# Substitutions in a helical minibinder against a pyridoxamine 5'-phosphate oxidase domain protein

The starting design is a 65-residue minibinder that lays two helices against a pyridoxamine 5'-phosphate oxidase N-terminal domain-containing protein from the Parcubacteria group. All structures and outcomes here are computed predictions, untested by experiment.

Target sequence: MSDQAARADALAFLKRNKTGVLATAGHDNIPHASAIHYYADDEFNVYFLTLPSSRKYASLSAHPQVAFTVMREDVPQTIQIEGMAKDVSLDADMQSTRSKILDVYNANPYFFAPVSKLNPEKTAVIWIRPTWIRFADYAFAPSGTEHIFQEIPIKP

Starting design: SLKELVEEFEEDVQDLLKAMEDSVEQMKKLGASPEQIEIVVDFFMAEILDIYFAYFDALERYLNQ

Predicted complex (target, then binder):
């Protein structure tokens, strides 16, 4: 599989899913995993909304190195992202990003992201900047295990 | 202060509980199944628990000063 094809498949998987698992480790170095509803752009940046009063916010503020994964039971594909989390609520470009997150959430009337229903002034926009990305597609297992995993290069 | 910590916690939990109630009401109007509604309630409850975890951690730090 070419690098362009692997990138396209990984990005398509990331963008068509809405929920993933965020792993954080706070000041006590104890890991916690939580489900987040996310938006992803074309550069594998992951964004989500959270309350500043949440444990995940406290954890990523104390220790910005996080892991994020999306996996489904109905397709043999996963993506793993390691990255740096940051509250970007006050960045000038984040109004359009908050809108995009809300548009993703509101597109499905049966899929309610809890924080998206709260006063926007009370919520934070978190950016996960990817530092390492791996996509797996187990449909390639019959072709050999070396074709299952594809590391997606981070652009300089 | 302890008062400010408790008030922030109470406000955030009440806001999430109200949002959950409104979401469930809307889902019933749209004909959602009990199973679909339970999934949404579980997401809300997980968020509320994350607020509780942060609150208990902050309370423990306050009581140990």
């Amino acid at each position: 599989m070419s690098d362009q094809a692997a990138r396209a498949d990984a990005l398509a998987f990331l963008k068509r899913n809405k929920t993933g698992v965020l792993a954080t480790a706070g000041h006590d170095n104890i890991p916690h995993a939580s489900a987040i509803h996310y938006y992803a752009d074309d550069e594998f940046n992951v964004y989500f909304l959270t309350l500043p009063s949440s444990r995940k916010y406290a954890s990523l503020s104390a220790h910005p190195q996080v892991a994020f994964t999306v996996m489904r039971e109905d397709v043999p594909q996963t993506i793993q992202i390691e990255g740096m989390a940051k509250d970007v609520s006050l960045d000038a470009d984040m109004q359009s990003t908050r809108s995009k997150i809300l548009d993703v959430y509101n597109a499905n009337p049966y899929f309610f992201a809890p924080v998206s229903k709260l006063n926007p002034e009370k919520t934070a926009v978190i950016w996960i900047r990817p530092t390492w990305i791996r996509f797996a597609d187990y449909a390639f297992a019959p072709s050999g295990t070396e074709h299952i995993f594809q590391e997606i290069p981070i652009k300089p | 202060s302890l008062k400010e910590l408790v008030e922030e916690f109470e406000e955030d939990v009440q806001d999430l509980l109200k949002a959950m109630e409104d979401s469930v009401e809307q889902m019933k109007k749209l004909g959602a199944s009990p199973e679909q509604i339970e999934i949404v309630v579980d997401f809300f409850m997980a968020e509320i628990l994350d607020i509780y975890f942060a609150y208990f951690d902050a309370l423990e730090r306050y009581l140990n000063q």

Helix 1 presents acidic side chains to target Lys122 and, with the connecting loop, leans on target Tyr110 and Phe112. Helix 2 places phenylalanines against target Pro114 and acidic side chains against target Arg55 and Lys56. Each mutant is made from, and compared with, the parent, meaning the best design so far. Residues are the binder's unless attributed to the target.

## Met27→Glu and Gln36→Ser

Met27 in helix 1 packs against target Tyr110 and Phe112, while Gln36 in helix 2 grazes that tyrosine. The mutant comes out behind in the prediction. Glu27 only brushes target Pro109, Ser36 makes no lasting contact, and Leu30 loses target Tyr110. A carboxylate probably covers these rings poorly.

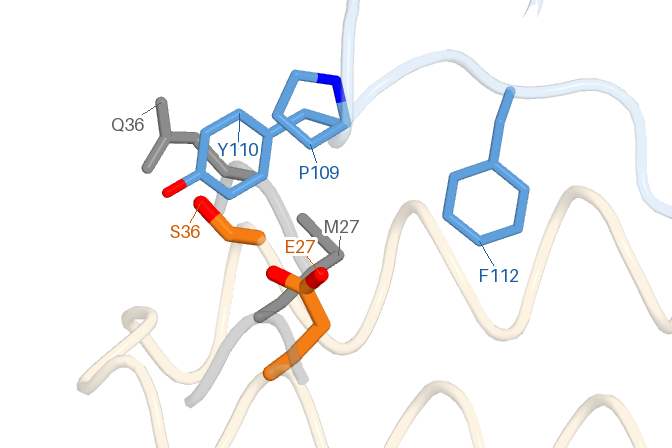
Met27→Glu and Gln36→Ser near target Pro109, Tyr110 and Phe112, with old side chains gray, new ones orange and target residues blue. Only one of the repeated predictions is pictured each time, with dashes for its possible hydrogen bonds; a bond that most other predictions lack is treated as absent in the text.

## Asp12→Gly and Asp50→Asn

Asp12 in helix 1 touches target Leu51, hydrogen-bonds to target Ser53 and pairs with target Lys122. Asp50 in helix 2 engages the backbones and charges of target Arg55 and Lys56. Computed binding falls sharply, and no reliable pose emerges. Both substitutions remove salt bridges, so either could be responsible.

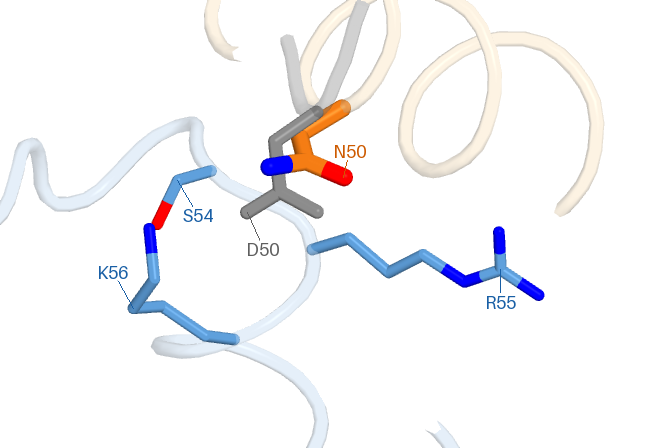
Asp50→Asn beside target Ser54, Arg55 and Lys56.

## Leu16→Gly, Val40→Ile and Phe44→Met

Leu16 in helix 1 sits against target Leu51, Pro114 and Leu118. In helix 2, Val40 meets target Phe112 and Phe44 meets target Pro114. The combination is predicted to be severely damaging, leaving the placement uncertain. Glycine likely opens a hydrophobic gap and weakens the helix, though the other changes may contribute.

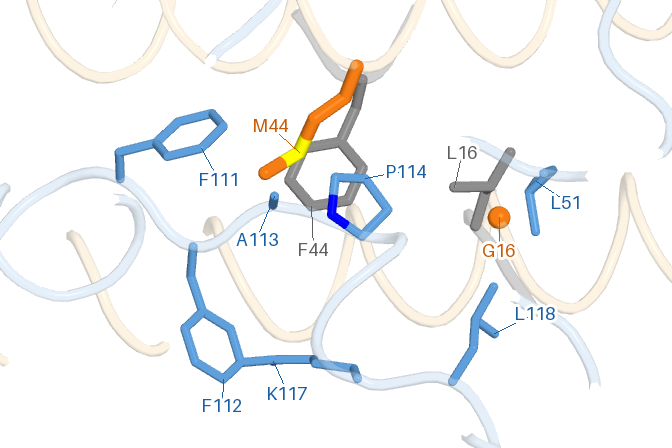
Phe44→Met and Leu16→Gly near target Leu51, Phe112, Pro114 and Leu118.

## Gln36→Phe and Glu47→Asn

Gln36 skims target Tyr110, and Glu47 in helix 2 pairs with target Lys56 while touching target Val115. Computed binding goes down. Phe36 packs on the tyrosine and Asn47 on target Pro114, but the salt bridge is gone, which may outweigh the added packing.

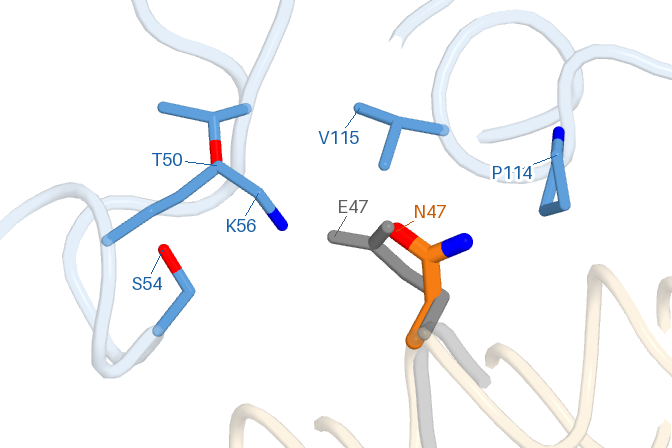
Glu47→Asn near target Lys56, Pro114 and Val115.

## Phe44→Leu and Arg61→Phe

Phe44 rests on target Pro114, whereas Arg61, late in helix 2, hardly reaches target His27. This mutant lands far behind in the prediction, without a dependable pose. Aromatic rings stack well on proline, making the loss of Phe44 the likelier cause.

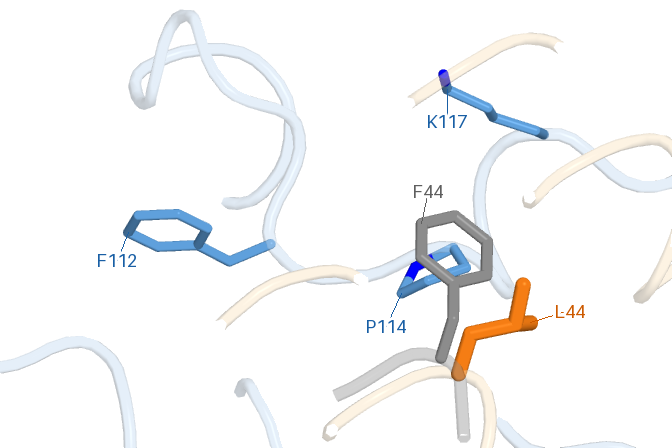
Phe44→Leu near target Phe112, Pro114 and Lys117.

## Phe43→Ile, Phe53→Leu and Arg61→Phe

In helix 2, Phe43 reaches target Thr19, Ala35, His37 and Pro114, Phe53 lies on target Arg55, and Arg61 is peripheral. Together the substitutions are predicted to be damaging. Leu53 keeps its contact and Phe61 has none that persists, while Ile43 retains only the proline, apparently too short to reach the target's strands. Because Phe61 permits a pose here, suspicion in the previous mutant falls further on Leu44.

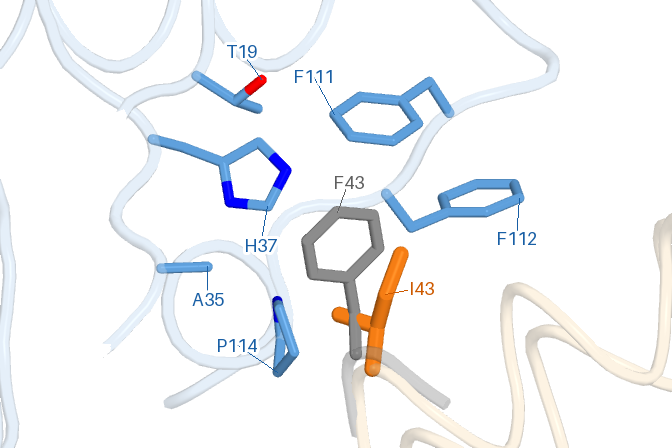
Phe43→Ile near target Thr19, Ala35, His37 and Pro114.

## Leu16→Asp, Glu47→Thr and Ala54→Ser

Leu16 occupies the patch around target Leu51 and Leu118, Glu47 pairs with target Lys56, and Ala54 in helix 2 touches target Ser54 and Arg55. Computed binding drops steeply, with no trustworthy arrangement. Burying a charge at position 16 and deleting a salt bridge are both plausible causes.

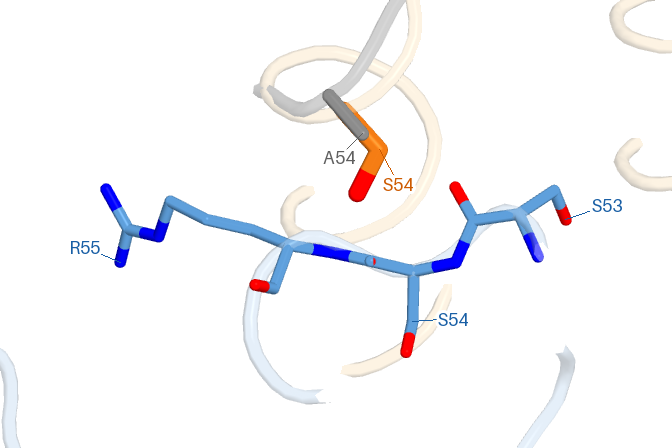
Ala54→Ser, laid onto the parent's pose, beside target Ser53, Ser54 and Arg55.

## Phe44→Tyr and Glu47→Tyr

Phe44 contacts target Pro114, and nearby Glu47 contacts target Lys56 and Val115. The prediction puts this pair well behind the parent and settles on no pose. Tyr44 preserves a ring, whereas Tyr47 replaces charge with bulk, probably the greater disturbance.

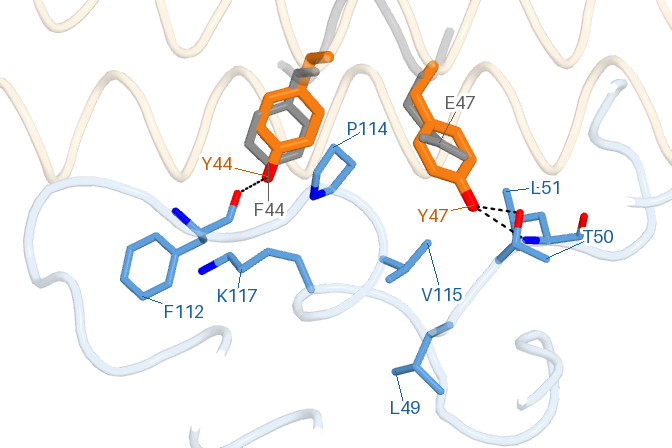
Glu47→Tyr and Phe44→Tyr near target Leu51, Phe112, Pro114 and Val115.

## Ala32→Ile and Ala54→Leu

Ala32 in the loop touches target Tyr110, and Ala54 sits against target Ser54 and Arg55. Enlarging both is predicted to be damaging. Ile32 keeps its contact and Leu54 additionally reaches target Ser53 and Ala58, but Met27 and Leu30 lose interactions with the tyrosine and Ile51 leaves target Leu51. The extra bulk may displace the binder.

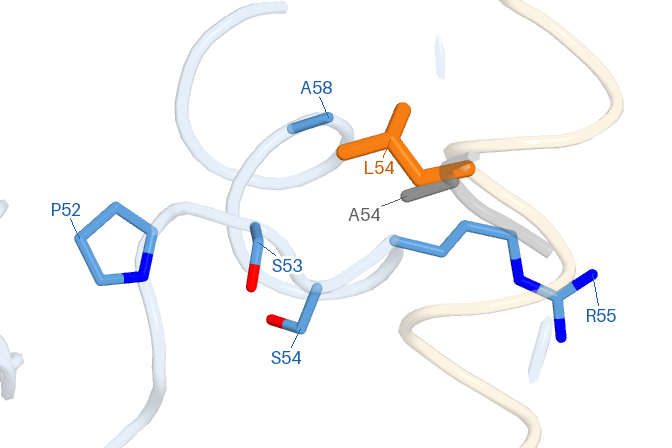
Ala54→Leu near target Ser53, Ser54, Arg55 and Ala58.

## Asp42→Ala, Phe43→Leu and Phe53→Asp

Asp42 in helix 2 has no stable contact, Phe43 spans from the target's strands to its Pro114, and Phe53 covers target Arg55. Computed binding declines. Ala42 stays clear and Asp53 gains a salt bridge to the arginine, but Leu43 touches only target Phe111 and Pro114. As with isoleucine, losing the ring's reach may explain the cost.

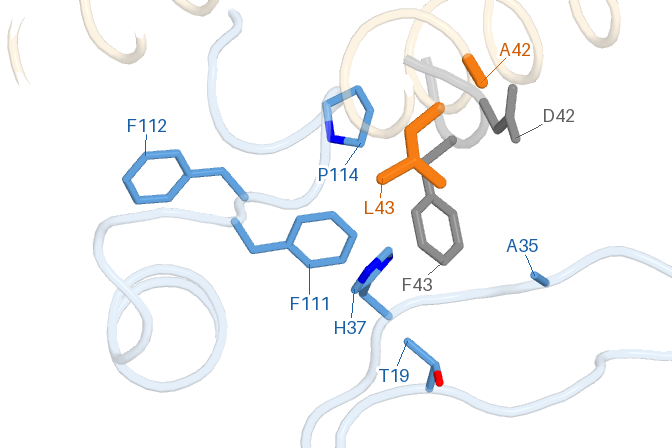
Phe43→Leu and Asp42→Ala near target His37, Phe111 and Pro114.

## Asp12→Leu and Phe44→Arg

Asp12 makes polar contacts with target Ser53 and Lys122, and Phe44 lies on target Pro114. The mutant is predicted to be highly damaging, and its position is unresolved. Each substitution appears mismatched, putting a hydrophobic group at a polar site or a charge at a nonpolar one.

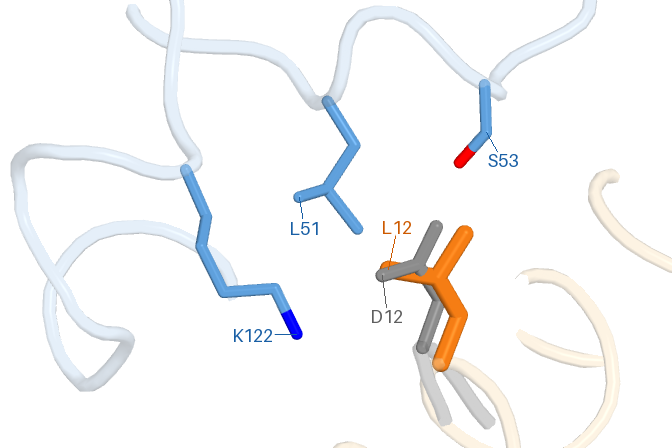
Asp12→Leu, laid onto the parent's pose, near target Leu51, Ser53 and Lys122.

## Asp12→Phe, Ala19→Leu and Gln26→Ser

Along helix 1, Asp12 engages target Ser53 and Lys122, Ala19 grazes target Lys117 and Leu118, and Gln26 rests on target Phe112. Computed binding goes down greatly, with no credible pose. Every replacement of Asp12 so far shares this result, suggesting its carboxylate matters, although none is tested alone.

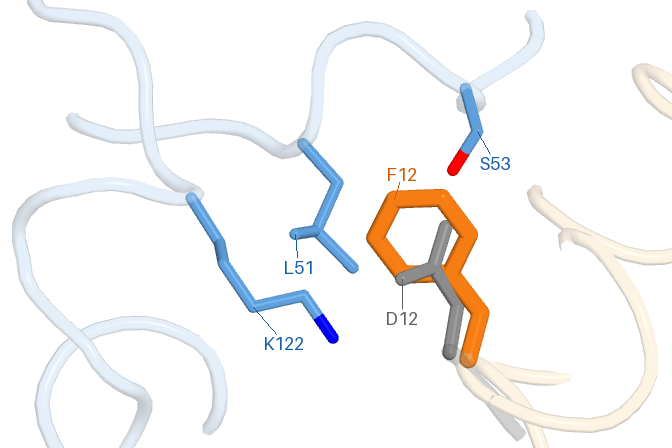
Asp12→Phe, laid onto the parent's pose, near target Leu51, Ser53 and Lys122.

## Asp15→Glu, Val40→Leu and Glu47→Asp

Asp15 in helix 1 pairs with target Lys122, Val40 touches target Phe112, and Glu47 pairs with target Lys56. These substitutions are predicted to be tolerated, with no clear gain, so the parent stays. Both salt bridges and the contact at position 40 survive amid some repacking. Charge seems to matter more than length at position 47.

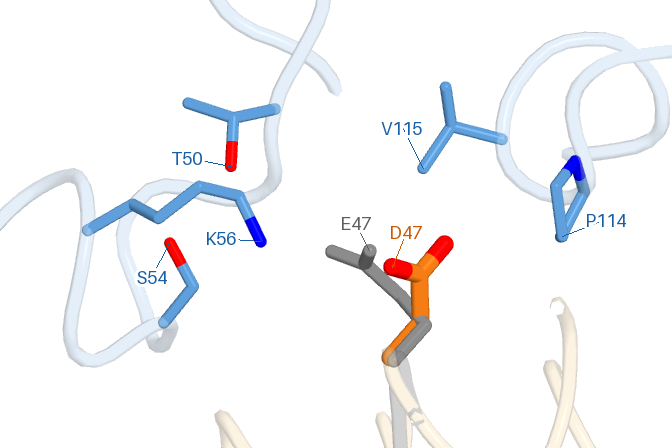
Glu47→Asp near target Lys56, Pro114 and Val115.

## Ala19→Trp and Ile51→Glu

Ala19 lies just within reach of target Lys117 and Leu118, while Ile51 in helix 2 packs against target Leu51, Ser53 and Ser54. The mutant trails by a wide margin in the prediction and cannot be placed reliably. Tryptophan may crowd the interface, and glutamate may put a charge against the target's leucine.

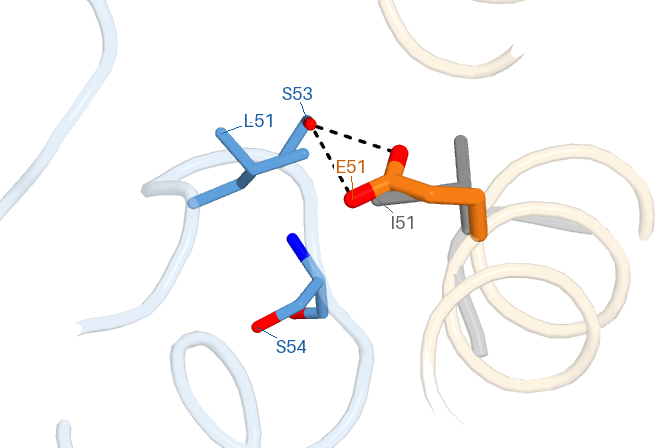
Ile51→Glu beside target Leu51, Ser53 and Ser54.

## Glu8→Met, Ala32→Ser and Ala54→Ser

Glu8 in helix 1 touches target Ser53, Ala32 touches target Tyr110, and Ala54 touches target Ser54 and Arg55. Computed binding is lower. The new serine at 54 hydrogen-bonds to the backbone of target Ser53, but Met8 and Ser32 make no lasting contacts. Met27 and Leu30 also release the tyrosine, so a loosened loop end may be the cause.

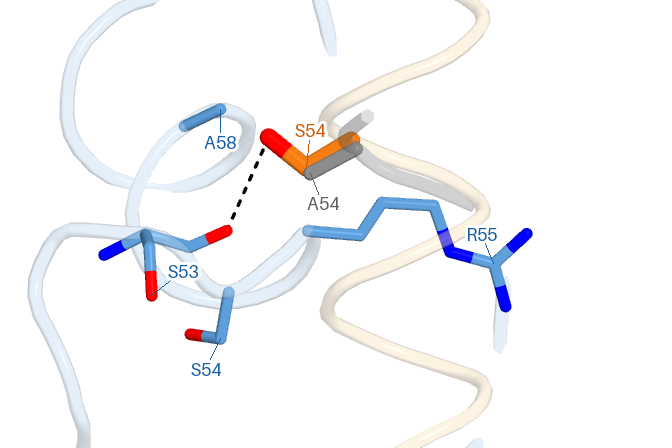
Ala54→Ser near target Ser53, Ser54, Arg55 and Ala58.

## Gln26→Glu and Phe44→Tyr

Gln26 lies against target Phe112 and Phe44 against target Pro114. The prediction is essentially unchanged, and the parent is retained. Both new side chains keep these contacts. Position 44 thus appears to accept either ring, which points to Tyr47 as the liability in the earlier double-tyrosine mutant.

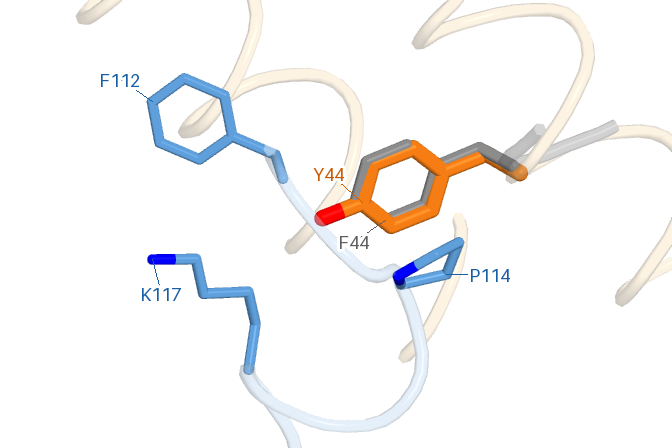
Phe44→Tyr near target Phe112, Pro114 and Lys117.

## Met27→Leu and Phe53→Asp

Met27 covers target Tyr110 and Phe112, and Phe53 lies along target Arg55. This mutant comes out ahead in the prediction and becomes the parent. Leu27 keeps hydrophobic contact with the tyrosine, Asp53 adds a salt bridge to the arginine, and Phe44 picks up target Phe112. The charge pair plausibly helps, perhaps masked earlier by Leu43, but its share cannot be separated from that of Leu27.

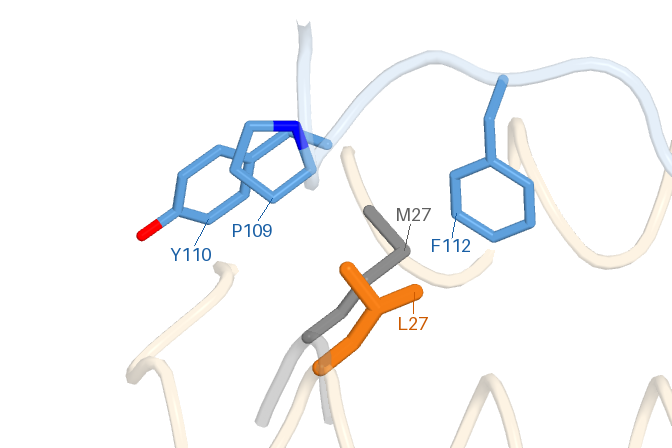
Met27→Leu near target Pro109, Tyr110 and Phe112.

## Glu8→Gln, Ile39→Thr and Phe43→Tyr

In the new parent, Glu8 touches target Ser53, Ile39 in helix 2 has no persistent contact, and Phe43 meets target His37, Phe111 and Pro114. The set is predicted to be advantageous, and all three are carried forward. Gln8 leaves the target, Thr39 packs against target Phe111, and Tyr43 keeps the ring's contacts. The added packing may help, but the contacts do not clearly explain the gain.

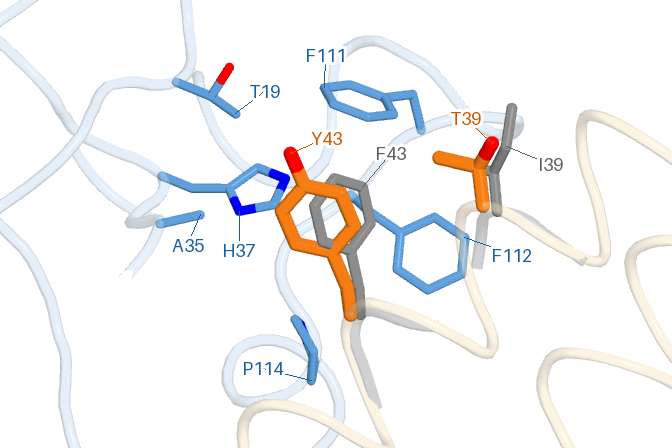
Phe43→Tyr and Ile39→Thr near target His37, Phe111 and Pro114.

## Leu16→Phe, Asp50→Ala and Asp53→Glu

Leu16 packs against target Leu51 and Leu118, Asp50 engages target Arg55 and Lys56, and Asp53 pairs with that arginine. Computed binding goes down heavily. Phe16 also reaches target Pro114 and Val115, and Glu53 keeps its salt bridge, but Ala50 loses all steady contact and Asp12 no longer pairs with target Lys122. Removing the Asp50 network is the likeliest cause, although the larger Phe16 may also shift helix 1.

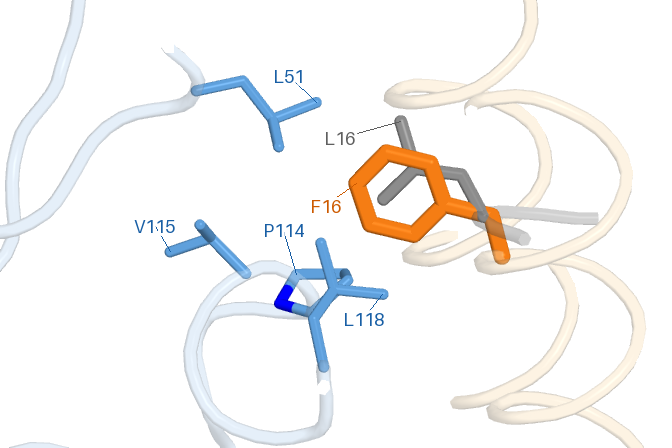
Leu16→Phe near target Leu51, Pro114, Val115 and Leu118.

## The final design

The best design carries Glu8→Gln, Met27→Leu, Ile39→Thr, Phe43→Tyr and Phe53→Asp. It comes out far ahead of the start in the prediction, with a confidently modelled interface.

Final sequence: SLKELVEQFEEDVQDLLKAMEDSVEQLKKLGASPEQIETVVDYFMAEILDIYDAYFDALERYLNQ

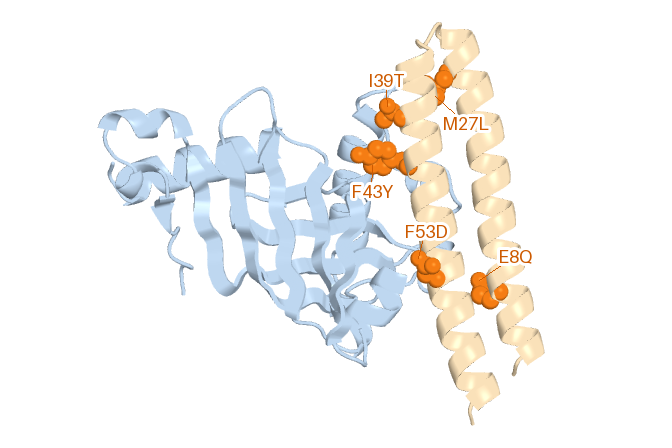
The final complex, with the target pale blue, the binder pale orange and side chains that differ from the start as orange spheres.

## What the target asks of a binder

Since every mutant combines substitutions, preferences at single positions are inferences. The predictions favor acidic side chains facing the target's basic ones: Asp12, flanked by Glu11 and Asp15, at target Lys122, and Asp50, Asp53 and either acid at position 47 at target Arg55 and Lys56.

They also favor hydrophobic packing: Leu16 and Ile51 against target Leu51, and aromatic rings at positions 43 and 44 around target Pro114. Leu27, Leu30 and a small Ala32 hold target Tyr110, while Thr39 and Val40 meet target Phe111 and Phe112.

The changes to avoid, on these predictions, are neutralizing positions 12, 47 or 50, removing the rings at 43 or 44, and placing charge at 16, 27 or 51. Added bulk at 19, 32 or 54 also appears only in mutants that fall behind.